# Reading a Minibinder's Interface with YlxQ

A helical glutamate stands out on the surface of our target, ribosomal protein YlxQ from Eubacteriales. In the starting complex, a phenylalanine, an isoleucine and an arginine from an 83-residue minibinder all converge on it. Every structure and outcome here is a computed prediction, untested by experiment.

Target sequence: MTDAVANLLGLCRRAGKVISGETAVQNAFMKNEIKLLILAGDASKRSQEKFMQLAKENSVPAFCYSSKNELGFLLGKAPRTVVAIIDEQLARGIAGAMERGEIDLCTL

Starting binder: SPFRLRFQAKKGELEVEVFKISRRPRGKLQAIARVDGEPAIFLFELEDGRPVLLYFPSPISDRVSDEDAQRLLEEIVARARAQ

Predicted starting complex, target first:
Amino acid sequence: MTDAVANLLGLCRRAGKVISGETAVQNAFMKNEIKLLILAGDASKRSQEKFMQLAKENSVPAFCYSSKNELGFLLGKAPRTVVAIIDEQLARGIAGAMERGEIDLCTL
Amino acid sequence: SPFRLRFQAKKGELEVEVFKISRRPRGKLQAIARVDGEPAIFLFELEDGRPVLLYFPSPISDRVSDEDAQRLLEEIVARARAQ
């Protein structure tokens, strides 16, 4: 029900520290503004390849998380394939929230 | 349980802390770790039970060769299976 990542995304939204949508996020990479990237877990293969490669090239941490519908809902927008955080402290908080949890060992 | 390992990369020893390995759609897996204190994310898949690294987006990715990132992923998965 309550999700620390979702709460922090809400904070990023209220603080004006989030960019979303493929074109806007591409432009933000070119400006070196992005501190953390979130890719929807159900993003298309092509979008996943494109944005994971961009994140790697720019040495930006990137996580697969949630879904396009949920990301859009959290940001008060239509479904969102990619979300970028442009504030360093908020990005570190989200990364920390992503790290919390247990290793899923059931099928390795 | 999260675990730690020391990994001998070509550019030196890395301190690795592995927090989470989870499933993603279309048969992908995501390992969330830190390497020398920096976030390190491995997006990978299993081919015949063997991990194959697809992407390694991290602040440290320009300091770790693709070959070493794959070797590191192999150690991460081996250690996770040994638990």
């Amino acid at each position: 029900m309550t999700d620390a990542v979702a709460n922090l995304l809400g904070l990023c939204r209220r603080a004006g520290k989030v960019i979303s949508g493929e074109t806007a996020v591409q432009n933000a990479f070119m400006k070196n503004e992005i501190k953390l990237l979130i890719l929807a877990g159900d993003a298309s293969k092509r979008s996943q390849e494109k944005f994971m490669q961009l994140a790697k090239e720019n040495s930006v941490p990137a996580f697969c998380y949630s879904s396009k519908n949920e990301l859009g809902f959290l940001l008060g927008k239509a479904p969102r394939t990619v979300v970028a955080i442009i504030d360093e402290q908020l990005a570190r908080g989200i990364a920390g929230a992503m790290e919390r949890g247990e290793i899923d060992l059931c099928t390795l | 349980s999260p675990f730690r390992l020391r990994f001998q990369a070509k550019k030196g020893e890395l301190e690795v802390e592995v927090f989470k390995i989870s499933r993603r759609p279309r048969g992908k897996l995501q390992a969330i770790a830190r390497v020398d204190g920096e976030p390190a994310i491995f997006l990978f898949e299993l081919e015949d039970g063997r991990p194959v690294l697809l992407y390694f987006p991290s602040p440290i990715s320009d300091r770790v060769s693709d070959e070493d990132a794959q070797r590191l992923l192999e150690e991460i998965v081996a250690r996770a299976r040994a638990q």

Each design makes one substitution in the reference, meaning the best binder so far.

## The sheet and the loop after strand 2

Binder P57, on strand 5, rests against target A55 and A62. Can the P57V variant out-bind the reference? No, it is predicted to fall far short. No reliable pose emerges, so contacts cannot explain why. Perhaps the starting binder depends on proline's restraint of the backbone.

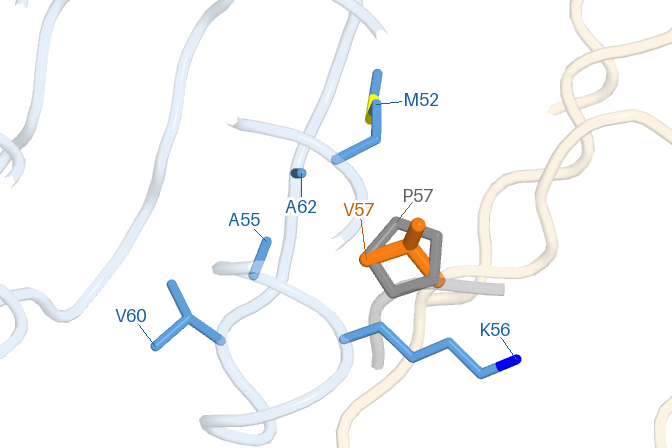
P57V near target M52, A55 and A62, with the old side chain gray, the new one orange and target residues blue. Here and below, any dashes link polar atoms that lie close in one sampled model; the text counts only contacts that most of the models share.

Binder R26, in the loop after strand 2, hydrogen-bonds to the backbone of target A43. Would ordering R26N give us a better binder? No, a much worse one is predicted. Its placement is uncertain; this version of the loop may need arginine's reach.

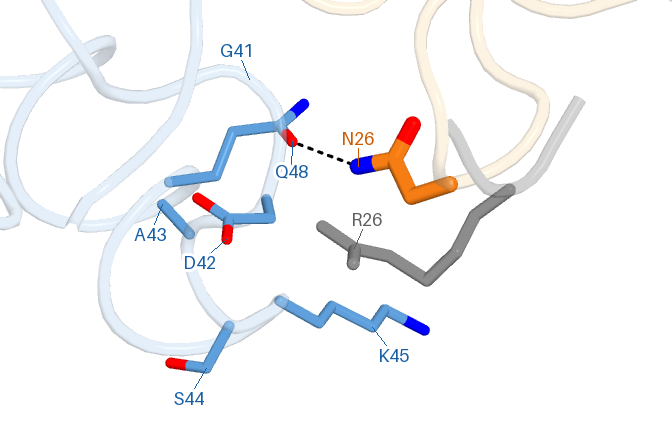
R26N beside target G41, D42, A43 and K45.

Binder R24, on strand 2, only grazes target C64 and S66. How would you describe the impact of R24L on binding? Positive, by prediction. L24 settles against target C64, while binder L29 and V77 gain contacts with target T107 and L108, respectively. Leucine probably suits the nonpolar cysteine better than a charged group does. R24L is carried forward.

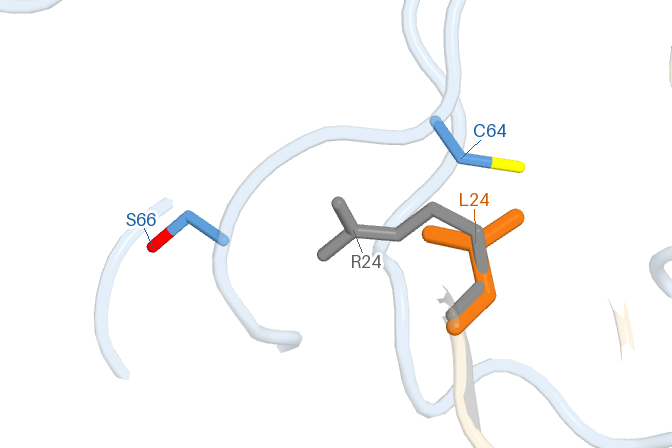
R24L beside target C64 and S66.

## The binder's helix and the rim

Binder R81, on the helix, lies against target L108 and hydrogen-bonds to its backbone. Does R81I make the association less stable? Yes, far less stable in the prediction, with no dependable pose. Isoleucine's side chain cannot donate that hydrogen bond, which may be part of the cost.

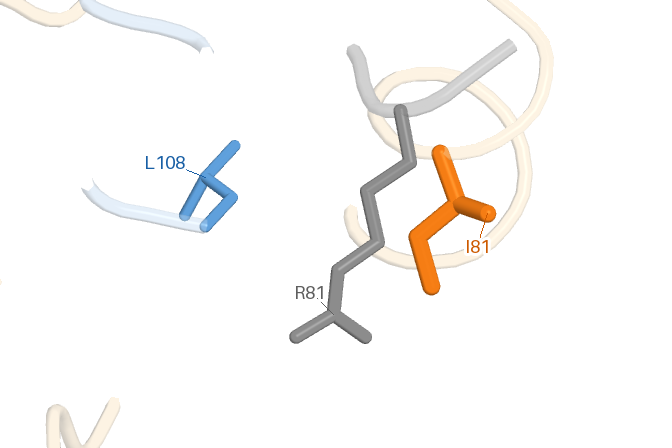
R81I near target L108, with the variant laid onto the earlier design's pose.

Binder Y55, on strand 5, spans target E49, M52 and Q53. If Y55H were built, would it beat the reference? Probably not; they are predicted to be about even, so Y55 stays. Histidine keeps target E49 and M52 but loses Q53, and contacts elsewhere both come and go. A smaller ring seems sufficient against this helix.

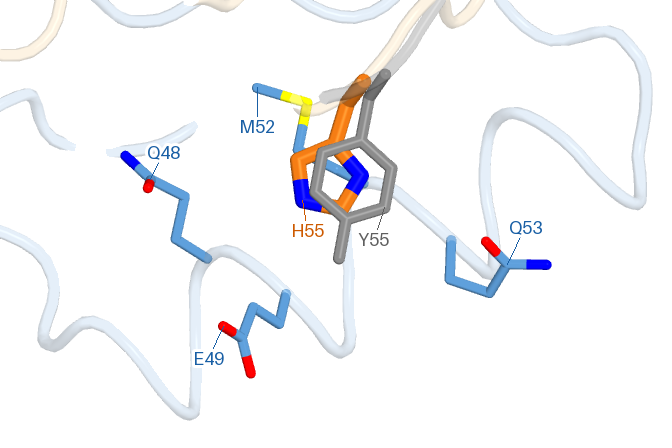
Y55H facing target E49, M52 and Q53.

With L24 in place, binder R26 touches target K45 as well as bonding to the A43 backbone. Can R26N out-bind this reference? Yes, the prediction says it can. N26 makes a backbone-to-backbone hydrogen bond with target G41, and binder I21 and R23 gain bonds to the backbone of target E102 and T107, respectively.

Only R24L separates this design from the earlier R26N variant, so leucine plausibly positions the loop where asparagine becomes useful. The reference is now R24L/R26N.

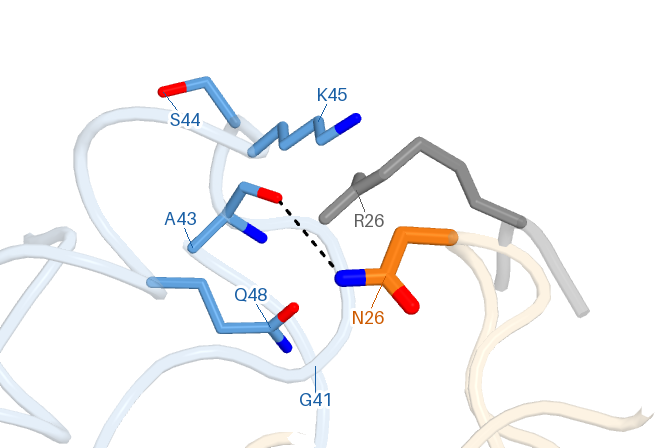
R26N near target G41, A43 and K45.

Binder P59, in the loop after strand 5, sits against target P61. Would ordering P59L get us a better binder? No, we expect a far worse one. Leucine still reaches target P61, but binder P39 loses target P61 and A95, and binder I41 loses target M52. Proline's rigidity may keep the neighbouring sheet seated.

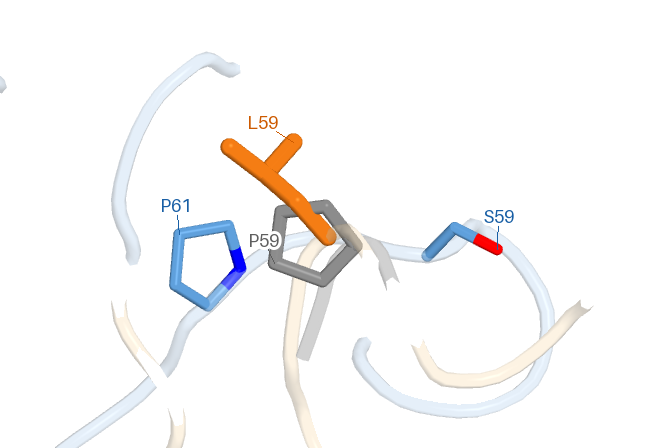
P59L beside target S59 and P61.

Binder S1, at the start of the chain, just brushes target I103. What impact does S1R have on predicted binding? Negative, most likely. Arginine makes no firmer contact, and some packing elsewhere disappears, including binder Y55 on target Q53. The local contacts do not explain the decline.

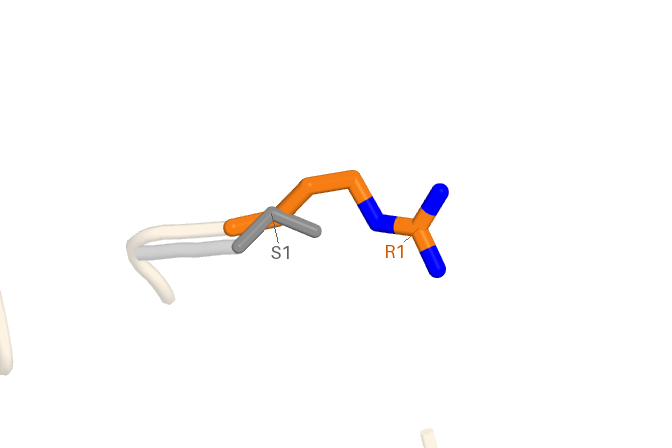
S1R, with no target residue close enough to be drawn.

In this reference, binder R81 only skims target L108. Does R81V make the association less stable? Yes, modelled stability falls. Valine finds no lasting contact, and binder I21 loses its backbone bond to target E102. Both valine and isoleucine branch near the backbone and favor helices less than arginine does, which could account for both results here.

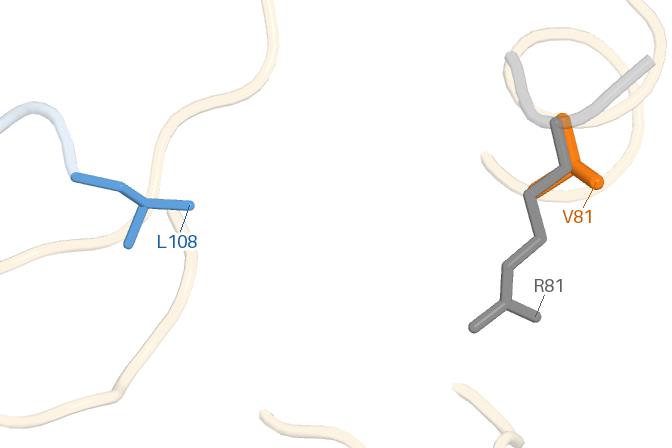
R81V near target L108.

## Around the target's glutamate

Binder F19, on strand 2, leans on target E99. Assuming F19V were built, would it beat the reference? Probably not; it is predicted to fall far short. Valine still touches E99, but binder I21 loses its bond to target E102, and binder P39 leaves target P61 and A95. The larger ring may support the surrounding interface.

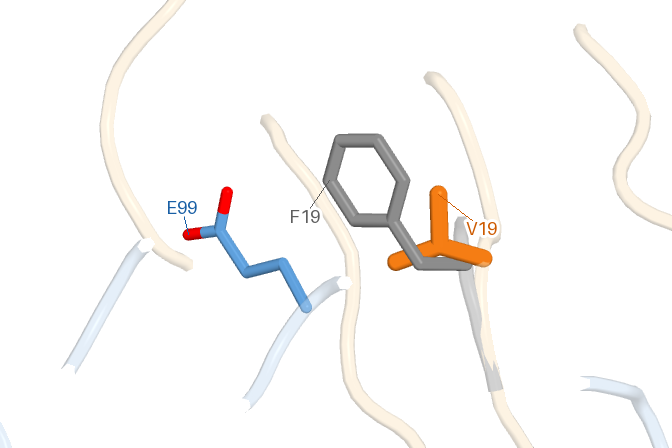
F19V beside target E99.

Now consider F19R, replacing the same ring against target E99. Can this variant out-bind the reference? No, its computed binding is weaker. Arginine touches E99 and forms a salt bridge with it, yet binder P25 and P39 lose contacts while I41 and L43 gain others. Added charge pairing apparently cannot replace phenylalanine's broad, flat surface.

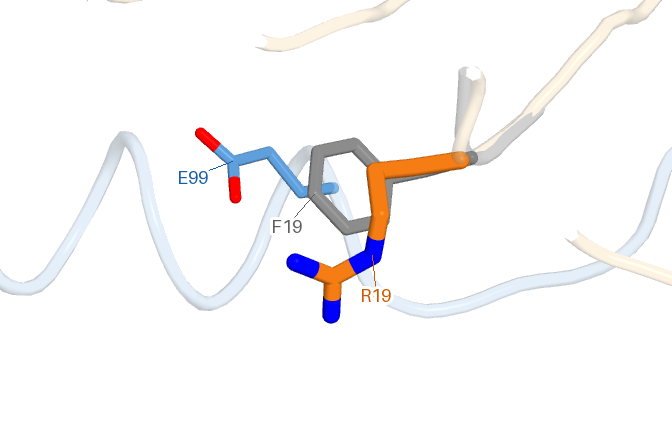
R19 of the F19R variant beside target E99.

## Strand 5 and the flanking loops

Binder P57 still rests on target A55 and A62. Would ordering P57Y give us a better binder? No, a far worse one, by prediction. Tyrosine holds no steady contact, and binder I21 and P39 lose interactions too. The space beside these alanines is probably too shallow for an aromatic ring.

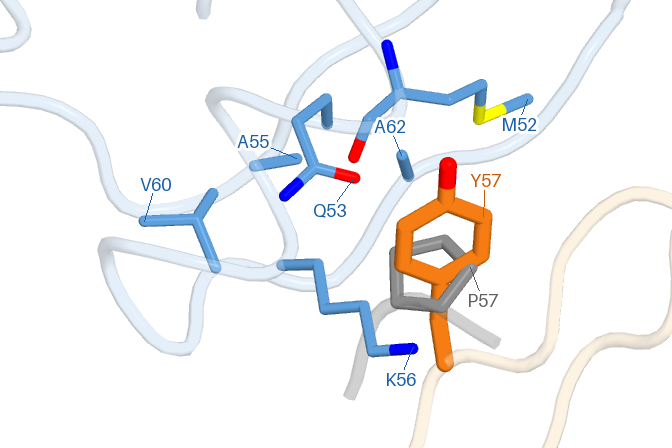
P57Y near target M52, A55 and A62.

Binder N26 shares a backbone hydrogen bond with target G41. How would you describe the impact of N26L? Strongly negative for predicted binding. Leucine has no persistent target contact, and binder K20 and I21 lose their links to target G101 and E102. Although that bond uses the backbone, asparagine may permit a loop shape that leucine disfavors.

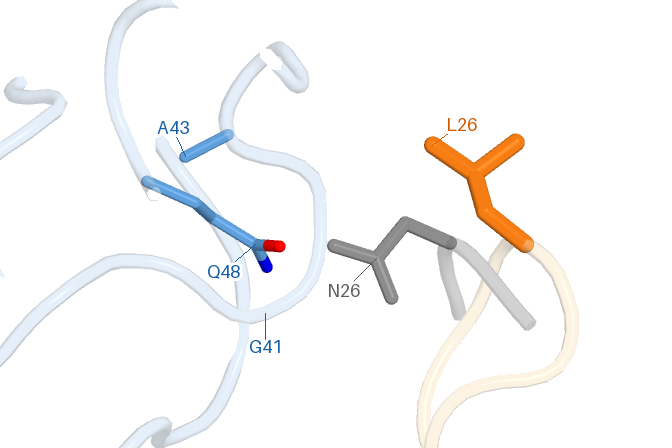
N26L near target G41, A43 and Q48.

Binder S58, in a loop, lightly touches target S59, V60 and P61. Does S58F make the association less stable? Yes, the modelled association is much less stable. Phenylalanine presses against those same residues, and binder L24 and N26 gain contacts, but P39 and I41 lose some of theirs. Bulk at the rim may tilt the sheet away from its seat.

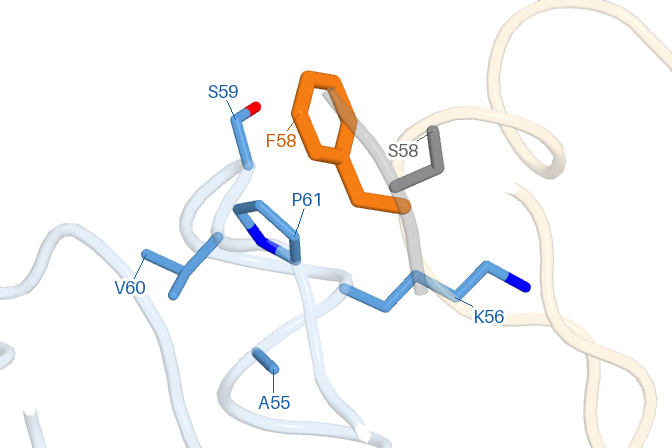
S58F beside target S59, V60 and P61.

## The salt bridges and the central patch

Binder R34, on strand 3, lies along target E99 and forms a salt bridge with it. If R34Y were built, would it beat the reference? Probably not; it is expected to trail by a wide margin. No trustworthy pose is available. Tyrosine cannot supply the positive charge, a likely reason for the drop.

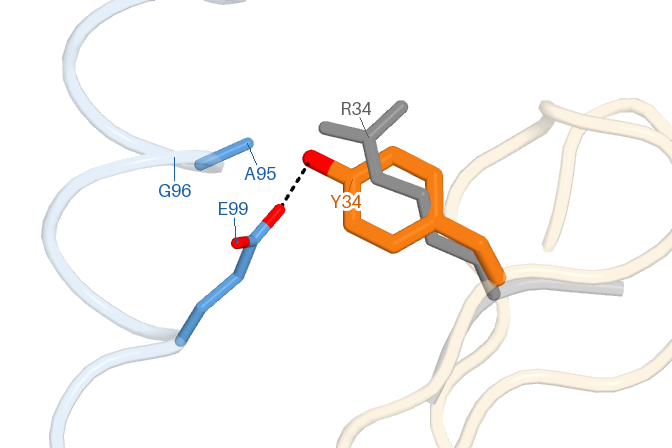
R34Y near target A95, G96 and E99.

Binder D66, on the helix, forms a salt bridge with target K56. Can D66Y out-bind the reference? No, it falls short in the prediction. Tyrosine makes no sustained contact, and binder I41 and P57 lose target M52 and A55, respectively. This lysine seems to want an acidic partner.

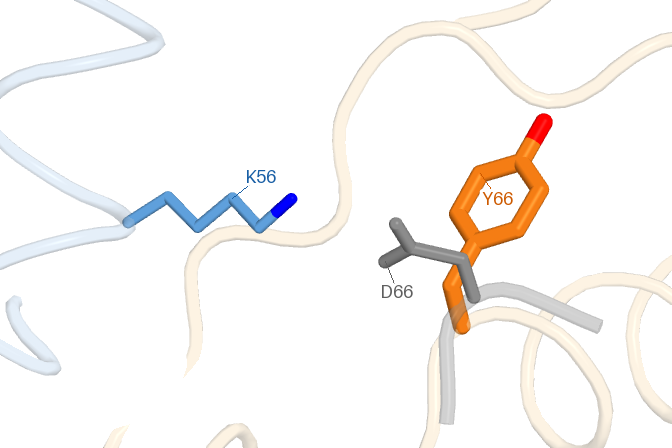
D66Y near target K56.

Binder I41, on strand 4, nestles against target M52, A62 and F63. Would ordering I41R give us a better binder? No, the predicted binder is far worse and has no well-defined pose. Burying a charge among these nonpolar residues probably strips away its water without offering compensation.

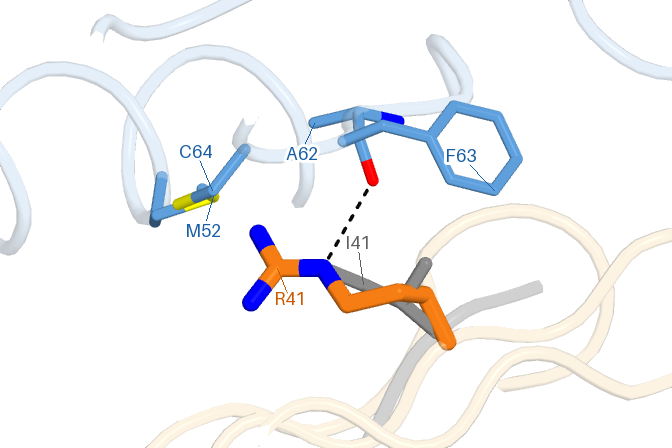
I41R among target M52, A62, F63 and C64.

Return to binder P57, against target A55 and A62, with R24L/R26N present. What is the impact of P57V on predicted binding here? Positive, most likely. Valine keeps target A55 and trades A62 for M52. Binder N26, L43 and S61 gain contacts with target D42, C64 and K56, respectively.

The same substitution fares very poorly in the starting binder, so the changes at 24 and 26 may seat the sheet in a way that lets a compact side chain help. Binder P39 loses target A95 here too, so that loss alone does not signal a poorer design. P57V joins the reference.

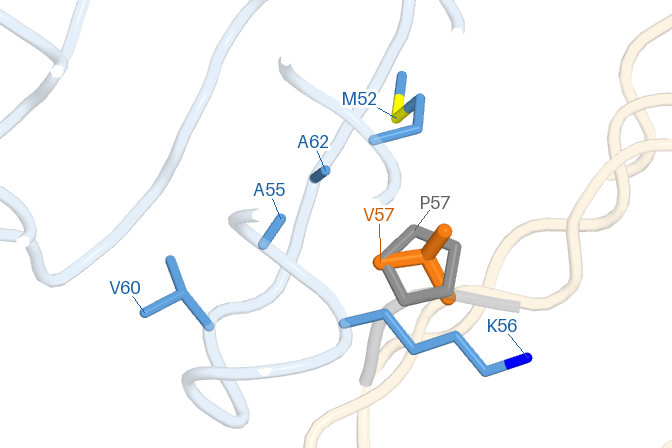
P57V beside target M52, A55, K56 and A62.

Binder I32, on strand 3, contacts target F63, M98 and E99. Does I32L make the association less stable? Yes, computed stability drops sharply. Leucine keeps target F63 and M98 but loses E99, while binder L43 and N26 also shed contacts. The two side chains are isomers, so the position of the branch probably matters.

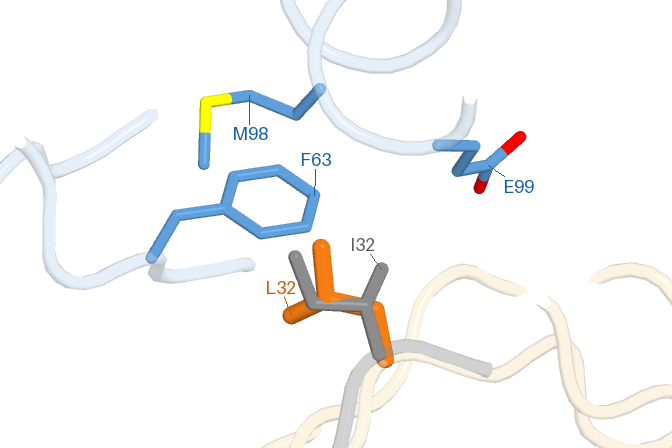
I32L against target F63, M98 and E99.

## The whole interface

The best design is R24L/R26N/P57V, predicted to bind far better than the start, with a confidently modelled interface.

Final binder: SPFRLRFQAKKGELEVEVFKISRLPNGKLQAIARVDGEPAIFLFELEDGRPVLLYFVSPISDRVSDEDAQRLLEEIVARARAQ

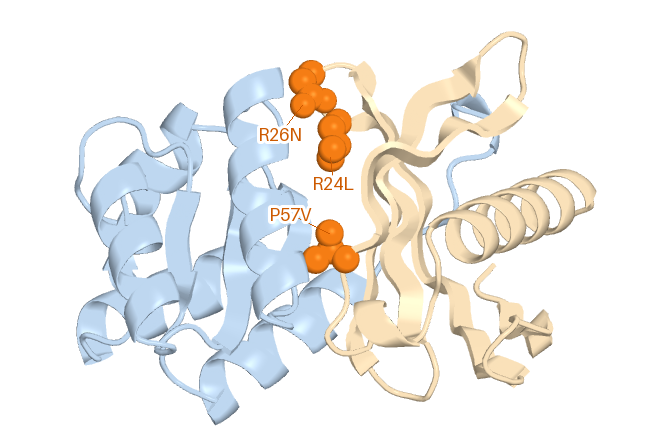
The final complex, with the target pale blue, the binder pale orange and the side chains changed by R24L/R26N/P57V as orange spheres.

What does this target want? The predictions favor a closely fitted nonpolar sheet, with binder I32 and I41 covering target M52, A62, F63 and M98, and binder L24 against target C64. They favor asparagine at binder position 26 once L24 is present, and valine at 57 once both are. Along the edge, binder I21 pairs its backbone with target E102 and D104.

Around that centre, they favor binder F19 and R34 at target E99, binder D66 opposite target K56, proline at binder position 59 and arginine at 81. Binder position 55 accepts tyrosine or histidine. They argue against a buried charge at 41, leucine at 26 or 32, bulky rings at 57 or 58, arginine at 1, and giving up either salt bridge. A new contact is no guarantee of better predicted binding, and a substitution that hurts in one background can help in another.